# Minibinder design against PqqA peptide cyclase

The target is PqqA peptide cyclase.

Target sequence: MDSPFGLLAELTYRCPLACPYCSNPLNLADYRDELTTPDWMRVLTEAADLGVLQCHLSGGEPLLRRDLPEIVAHAHLLGLYTNLITSAVGFSRPRAELLRTAGLDHVQVSIQADEPARSDRIAGVPSFRRKVEAMGLVKELGWPLTMNVVLHRYNIGHVAEVLALAEEVGADRVELANTQYYGWAWRNRAALLPSRAQLAAAEEVVRAALERLRDRMEIVYVLPDYYSRYPKPCMGGWASRQLTVTPNGDVLPCPAAQSLPLPRASVREESLGRIWAEAPVMNAFRGTDWMPEPCRGCPRREVDFGGCRCQAFLLTGDPARTDPVCHLSPDHELVERAVAAANSGRRAADPALVPRPHQARRPVRR

Starting binder sequence: MFEEFLELAKEFDRENGTDDEFKIRISFREFVRILRKKFTREQFRSLFRYFHRNPKLLRELLRDDDIGGFSYLFRELFFF

In silico complex, binder last:
Amino acid sequence: MDSPFGLLAELTYRCPLACPYCSNPLNLADYRDELTTPDWMRVLTEAADLGVLQCHLSGGEPLLRRDLPEIVAHAHLLGLYTNLITSAVGFSRPRAELLRTAGLDHVQVSIQADEPARSDRIAGVPSFRRKVEAMGLVKELGWPLTMNVVLHRYNIGHVAEVLALAEEVGADRVELANTQYYGWAWRNRAALLPSRAQLAAAEEVVRAALERLRDRMEIVYVLPDYYSRYPKPCMGGWASRQLTVTPNGDVLPCPAAQSLPLPRASVREESLGRIWAEAPVMNAFRGTDWMPEPCRGCPRREVDFGGCRCQAFLLTGDPARTDPVCHLSPDHELVERAVAAANSGRRAADPALVPRPHQARRPVRR
Amino acid sequence: MFEEFLELAKEFDRENGTDDEFKIRISFREFVRILRKKFTREQFRSLFRYFHRNPKLLRELLRDDDIGGFSYLFRELFFF
Repeated sequence: MDSPFGLLAELTYRCPLACPYCSNPLNLADYRDELTTPDWMRVLTEAADLGVLQCHLSGGEPLLRRDLPEIVAHAHLLGLYTNLITSAVGFSRPRAELLRTAGLDHVQVSIQADEPARSDRIAGVPSFRRKVEAMGLVKELGWPLTMNVVLHRYNIGHVAEVLALAEEVGADRVELANTQYYGWAWRNRAALLPSRAQLAAAEEVVRAALERLRDRMEIVYVLPDYYSRYPKPCMGGWASRQLTVTPNGDVLPCPAAQSLPLPRASVREESLGRIWAEAPVMNAFRGTDWMPEPCRGCPRREVDFGGCRCQAFLLTGDPARTDPVCHLSPDHELVERAVAAANSGRRAADPALVPRPHQARRPVRR
Repeated sequence: MFEEFLELAKEFDRENGTDDEFKIRISFREFVRILRKKFTREQFRSLFRYFHRNPKLLRELLRDDDIGGFSYLFRELFFF
């Protein structure tokens, strides 16, 4: 059994934003009993002993953890490469200096569109100008910067302008990732899925930008799963390359697995190494023996491992089924209907978005 | 250390001159096992710091077209 590369440490699910594409859990109350600073230090130590090389500090908004610099400092002491994944709301110069002293290696900033009005409407909070200022501060303080934009129907027409923003802020990497439909994004799928024409236009822009920017900036463009012929070979298979630890201490093979009807494993009760090796949640879909037809007889069985378990569950109710994005899936018509709806010329109006509640704006009790 | 890493990466990329995605994935797993035997966690952190601050140098490890195969899997070592 190979060691995982990465730990996704989801420090809190509290968040100042209300993004309709968010994949975080729908019910934040389930995660209120957050791991303490000593708990996270133990988790990080156990992850390093297991062979983890990278720690990605995320969740809702990790800057809402007052102990974030202490958590970063411990990961740094262990020799882990540390990445902060943040909305940048609350990324002030004093906070940034503490993180630099703590040994933070990398900053990834999520931004919702190319200009203030569009970005703030999607984010649900006036935040665009603060994000741009924060990205400037990231570069001033000497960090590598990844600018991340989740693409959907409302912003995919502006990819050229998003790339121009990435150049302006000095990003070392821009990640243009089409929405993955989990959590709030699942609830808003009908409104978020782009048309084929929108995707074709974006691909042309990205292709030109790759040529022009090849020596200056890495561009990552992730196509939407619903338009694929075969599933993506996600993460090298189930419980293969990463661990997720949630704010309350649950351990998952990926963050989307929270929605699956699988037994929970917790760092409050077991070591991370024992969970990785032995927990039912880690072993449920390892290898290929669990696979149904058509995957069982398919030559791609050991390439894509039947696609995403979480996507199969959301679409069919059964995480063991072949991912419906595969054109060979007996459930593929579920994806075809969503794609047909996104390409209908007779859409009278965009479907309504289901709002995400704001919880991170409440005062902390004394 | 960086030159040794680059020579190892080039050797495994050359040996994966095939379109067979399954063979590429097996060769990549063996490549990672070799890297873990040669470098400590702190040395991996230094490699990640070096390449993330120098995107042009990271591109030398990857094929320009960002096509599948070994270059795509190799990118997974550096990004999450």

All structures and binding effects described here are computed predictions, not measurements.

Trial 1. The variant with Glu21 to Leu and Arg36 to Gln is predicted to associate with the target less readily than the parent sequence, here the starting binder. Binder Glu21 forms a salt bridge with target Arg300 and rests against target Val303, whereas Leu21 finds no lasting partner. Binder Arg36 hydrogen-bonds to the target backbone at Ser3, Pro4 and Gly51, while the shorter Gln only grazes Gly51. Either loss could explain the result, and neither mutation is kept.

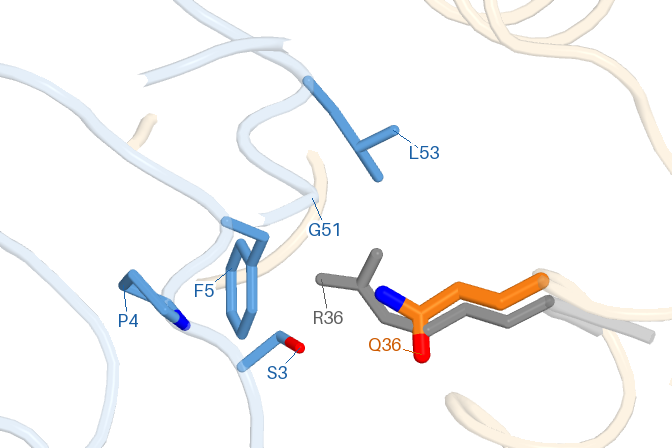
Binder Arg36 to Gln, with the old side chain in gray, the new one in orange, and target residues including Ser3, Pro4 and Gly51 in blue. In every panel, a dashed line is a polar contact in that particular model; the discussion ignores those that don't recur across predictions.

Trial 2. If Phe22 to Ala and Phe80 to Met go ahead, the parent sequence is expected to be outperformed as a binder. In helix 2, Ala22 gives up most of the ring's contact with target Glu302. At the binder's C terminus, Met80 stays against target Gly6 and exchanges target His56 for Gln242. Removing a bulky hydrophobic group beside an acid may help, as may a more flexible terminal side chain. Both mutations are carried forward.

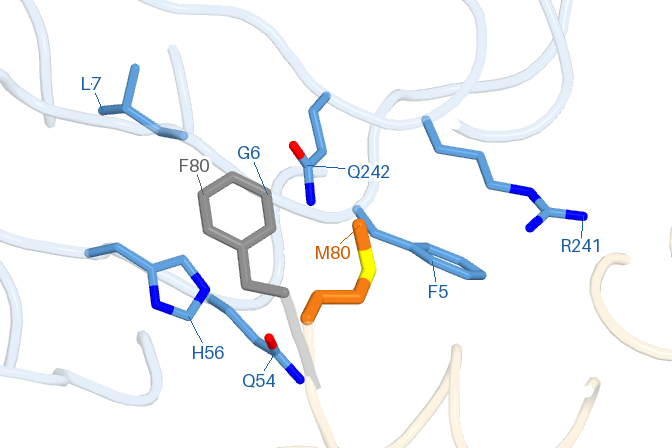
Binder Phe80 to Met, near target Gly6, His56 and Gln242.

Trial 3. If Arg63 to Glu and Glu76 to Asp are applied, predicted binding goes up. In helix 4, binder Arg63 sits close to the likewise positive target Arg214, and Glu63 turns that repulsion into a salt bridge. The shorter Asp76 loses a salt bridge to target Arg241 in this model and only brushes target Phe5. Elsewhere, binder Pro55 gains contact with target Asp172 and Arg216. The charge reversal is the likelier source of the gain, though it is not tested alone. Both mutations join the parent sequence.

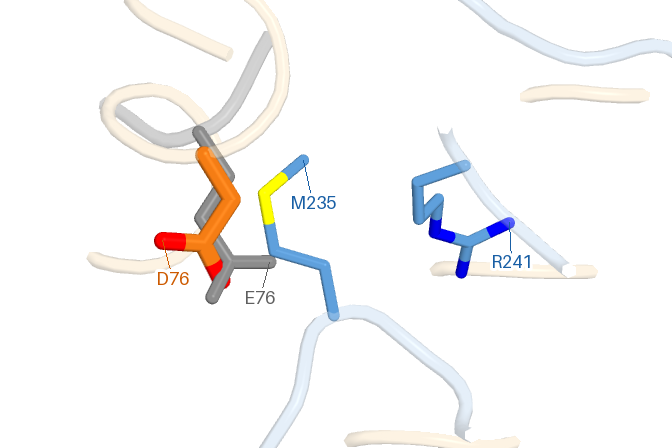
Binder Glu76 to Asp, with target Met235 and Arg241.

Trial 4. The mutations are Glu21 to Phe and Pro55 to Leu, and predicted affinity worsens sharply. Phe21 loses the salt bridge to target Arg300 and makes no stable contact in return. Binder Pro55, in helix 4, nestles against target Asp172, Arg216 and Met217, of which Leu retains only Asp172. Hydrogen bonds from binder Arg36 and Arg53 to the backbone of target Ser3 and Gly142, respectively, also disappear, suggesting a wider shift in fit. The parent sequence stands.

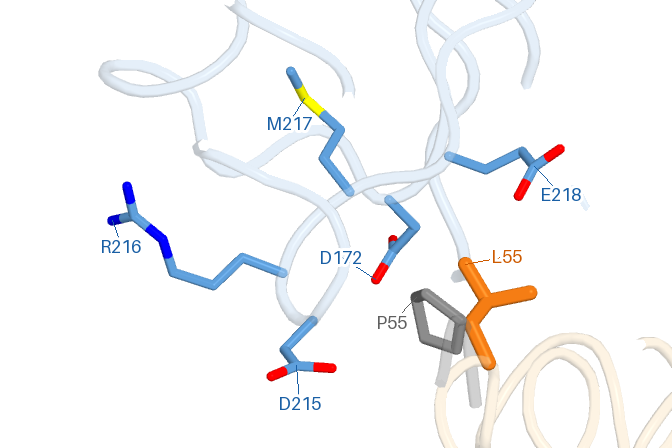
Binder Pro55 to Leu, beside target Asp172, Arg216 and Met217.

Trial 5. Computed affinity following Glu21 to Tyr and Arg25 to Phe turns out lower. Phe25 lies against target Pro233 and Val303, as the arginine does. Tyr21 keeps contact with target Val303 but cannot form the salt bridge to target Arg300. Leu, Phe and Tyr at binder position 21 all appear in poorer designs, which suggests that the negative charge matters, although each comes with another mutation. Both changes are dropped.

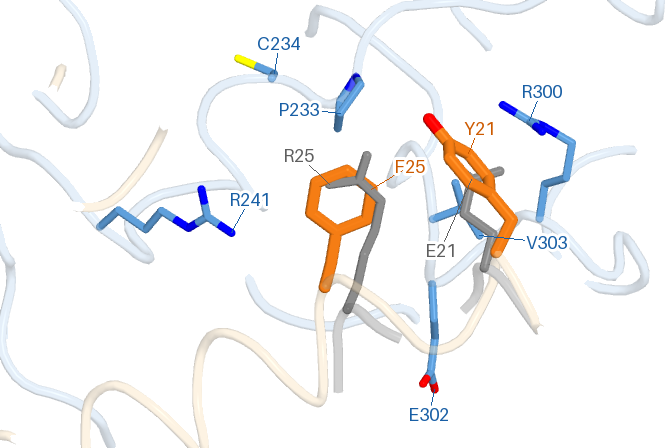
Binder Glu21 to Tyr and Arg25 to Phe, with target Pro233, Arg300, Glu302 and Val303.

Trial 6. The variant with Arg29 to Gln and Arg49 to Leu is modelled as associating about as readily as the parent sequence. The mutations remove salt bridges to target Asp2 and Asp105, respectively. Leu49 still lies against target Tyr81 and Asp105 and also reaches target Pro144. The added nonpolar contact may offset the losses, or these salt bridges may contribute little. Neither mutation is adopted.

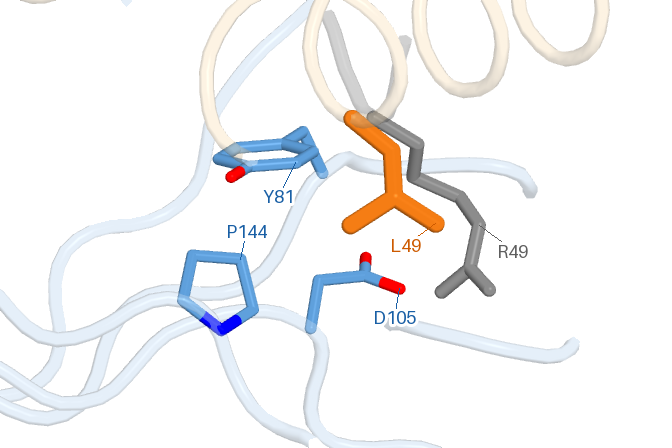
Binder Arg49 to Leu, with target Tyr81, Asp105 and Pro144.

Trial 7. With Phe51 to Tyr and Leu73 to His, the variant is predicted to outperform the parent sequence. Binder position 51 has no persistent target contact before or after. Leu73, in helix 5, has none either, but His73 leans on target Arg241 and hydrogen-bonds to it, as a neutral imidazole can. Binder Arg25 also gains a salt bridge to target Glu302 and a hydrogen bond to its backbone. The histidine offers the more direct explanation, though Tyr51 could act indirectly. Both are carried forward.

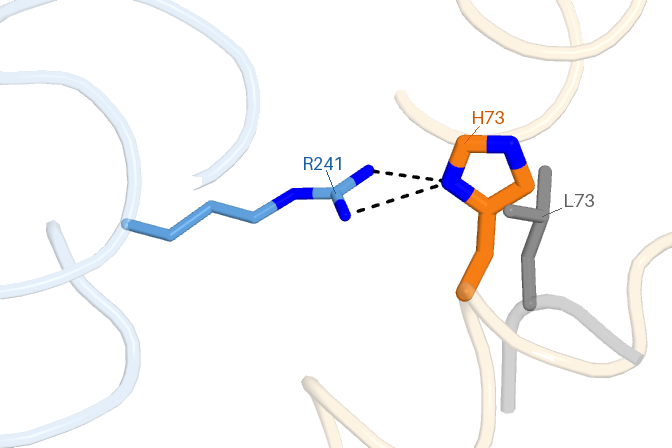
Binder Leu73 to His, next to target Arg241.

Trial 8. If Pro55 to Val and Leu77 to Phe are applied, modelled binding goes down. Val55 keeps target Arg216 and Met217 but loses Asp172, and the neighboring binder Lys56 parts from target Asp215. Phe77 preserves the contact with target Phe5 and the backbone hydrogen bond to target Gln54, and adds target Leu53. The lost contacts point toward position 55, although the larger ring may have its own cost. Neither mutation is kept.

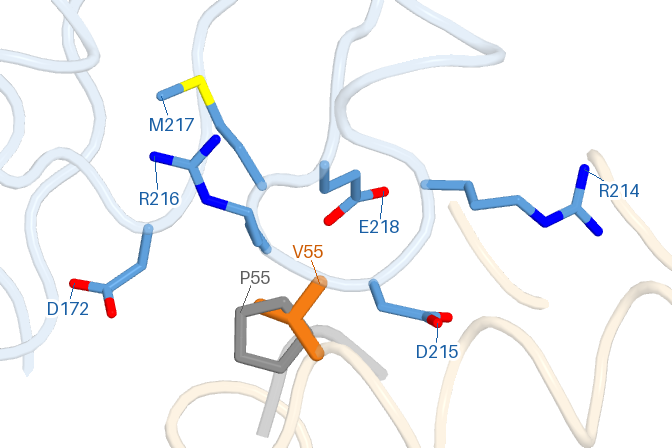
Binder Pro55 to Val, with target Asp172, Asp215, Arg216 and Met217.

Trial 9. This trial pairs Phe44 to Ile with Phe79 to Tyr, and predicted affinity is far worse. In the binder's terminal loop, Phe79 sits among target His56, Tyr81, Asn83, His106 and Arg173. Tyr79 keeps only Arg173 of these and hydrogen-bonds to target Glu218, so the hydroxyl may draw the ring out of a snug site. Ile44 still touches target Leu53, but a smaller, branched side chain may fill that space less well. The parent sequence is retained.

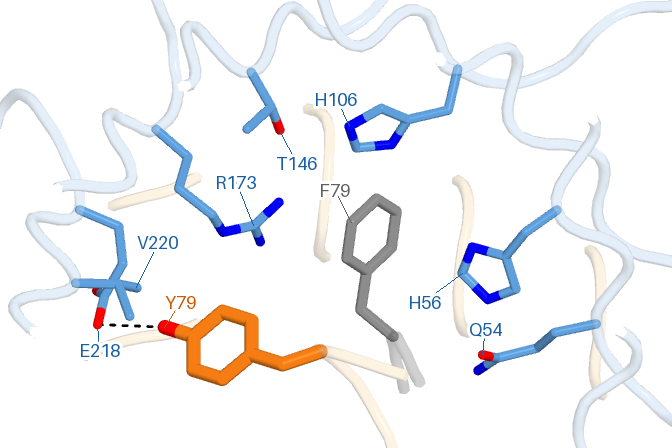
Binder Phe79 to Tyr, among target His56, His106, Arg173 and Glu218.

Trial 10. Modelled affinity following Phe44 to Ile and His52 to Ile turns out much lower. Ile44 again stays on target Leu53. Ile52 keeps target His106 and Pro144 but trades Tyr81 for Arg173, and binder Glu21 loses its salt bridge to target Arg300. Both trials containing Ile44 fall steeply, which casts suspicion on it, though its own contacts do not explain the drop and it is never tested alone. Both mutations are discarded.

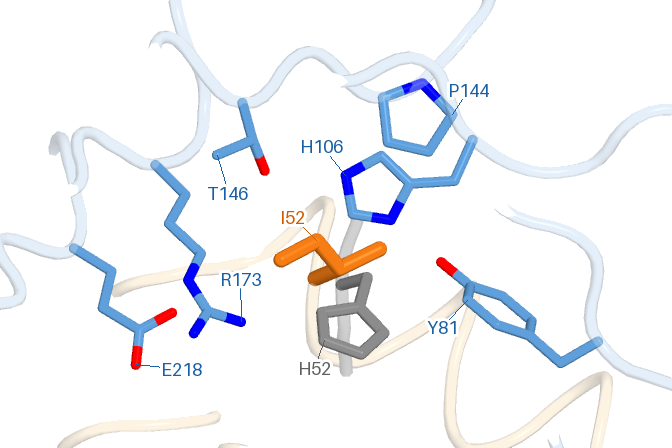
Binder His52 to Ile, with target Tyr81, His106, Pro144 and Arg173.

Trial 11. The variant with Arg49 to Gln and Pro55 to Val is expected to associate less readily than the parent sequence. Gln49 stays against target Tyr81 and replaces the salt bridge to target Asp105 with a hydrogen bond. Val55 again loses target Asp172. Since removing the charge at binder position 49 is tolerated in trial 6, loss of the compact, rigid proline is the more probable cause. Neither mutation is carried forward.

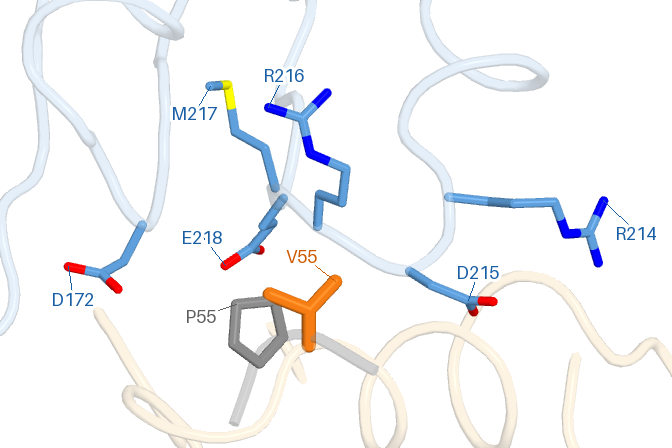
Binder Pro55 to Val, near target Asp172 and the stretch from Arg214 to Glu218.

Trial 12. If Ala22 to Val and Arg45 to His go ahead, the parent sequence is predicted to remain the better binder. In helix 3, binder Arg45 hydrogen-bonds to target His76, runs along target Gly79, Leu80 and Tyr81, and forms a salt bridge with target Asp105. The shorter His45 reaches only Tyr81 and Asp105, with a hydrogen bond to the latter. Val22 shifts from target Glu302 to Val303, and binder Arg25 loses its polar links to Glu302. Either disruption could be responsible, and both mutations are dropped.

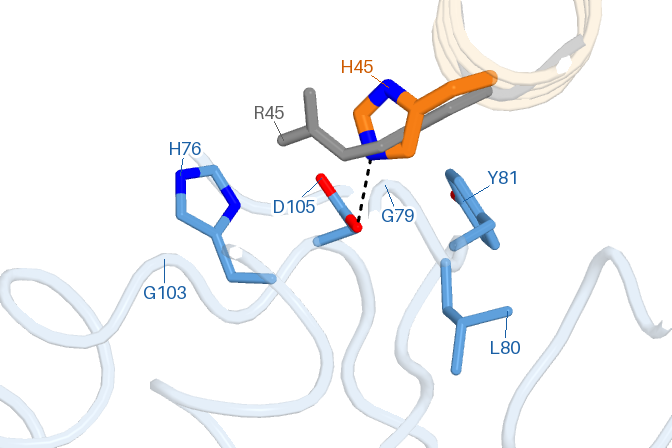
Binder Arg45 to His, with target His76, Gly79, Tyr81 and Asp105.

Trial 13. If Glu42 to Arg and Leu58 to Met are applied, computed binding stays roughly flat. Binder Glu42 only skims target Gly79, while Arg42 settles against it and hydrogen-bonds to the backbone of target Leu77. Met58 loses the leucine's contact with target Glu218, and binder Arg75 loses its salt bridge to that residue. The gains and losses may cancel. The parent sequence is unchanged.

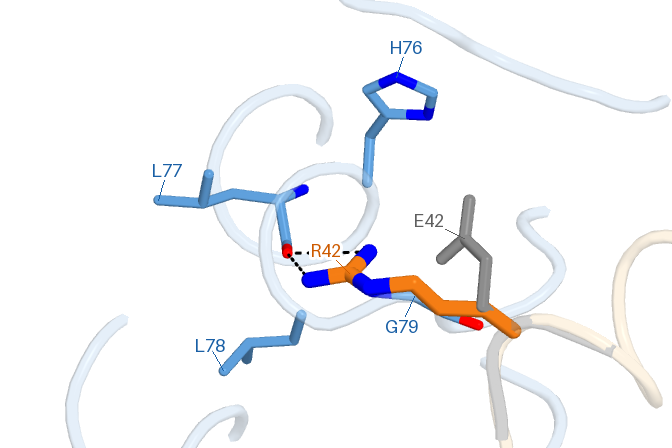
Binder Glu42 to Arg, beside target Leu77 and Gly79.

The best design is the one from trial 7, which has a confidently modelled interface and is predicted to bind far better than the start. It carries Phe22 to Ala, Phe51 to Tyr, Arg63 to Glu, Leu73 to His, Glu76 to Asp and Phe80 to Met.

Final binder sequence: MFEEFLELAKEFDRENGTDDEAKIRISFREFVRILRKKFTREQFRSLFRYYHRNPKLLRELLEDDDIGGFSYHFRDLFFM

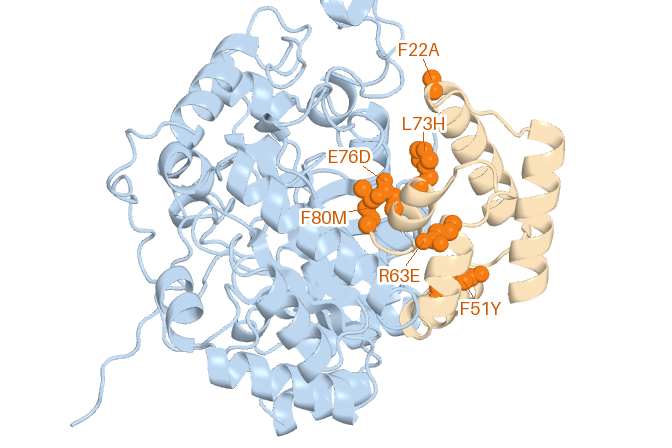
The final complex, with the target in pale blue, the binder in pale orange and side chains that differ from the start as orange spheres.

For packing against this target, the predictions favor nonpolar and aromatic side chains: binder Phe28, Val32 and Leu77 on target Phe5, binder Phe44 and Phe48 on target Leu53, and binder His52 and Phe79 beside target Tyr81 and His106. They also favor proline at binder position 55 and long arginines at 36, 41 and 45, which supply hydrogen bonds to the target's backbone or to its His76.

Opposite the target's arginines, the predictions favor acids and hydrogen-bond acceptors. Binder Glu21 pairs with target Arg300, and binder Glu63 with target Arg214. Target Arg241 is met by binder His73 and Asp76, which does form a salt bridge to it in the final model.

Because the mutations come in pairs, what to avoid at any one binder position is an inference. The predictions disfavor a positive charge at 63, hydrophobic residues at 21, shorter side chains at 36 and 45, and Leu or Val at 55. Ile at 44, combined with either Ile at 52 or Tyr at 79, is strongly disfavored.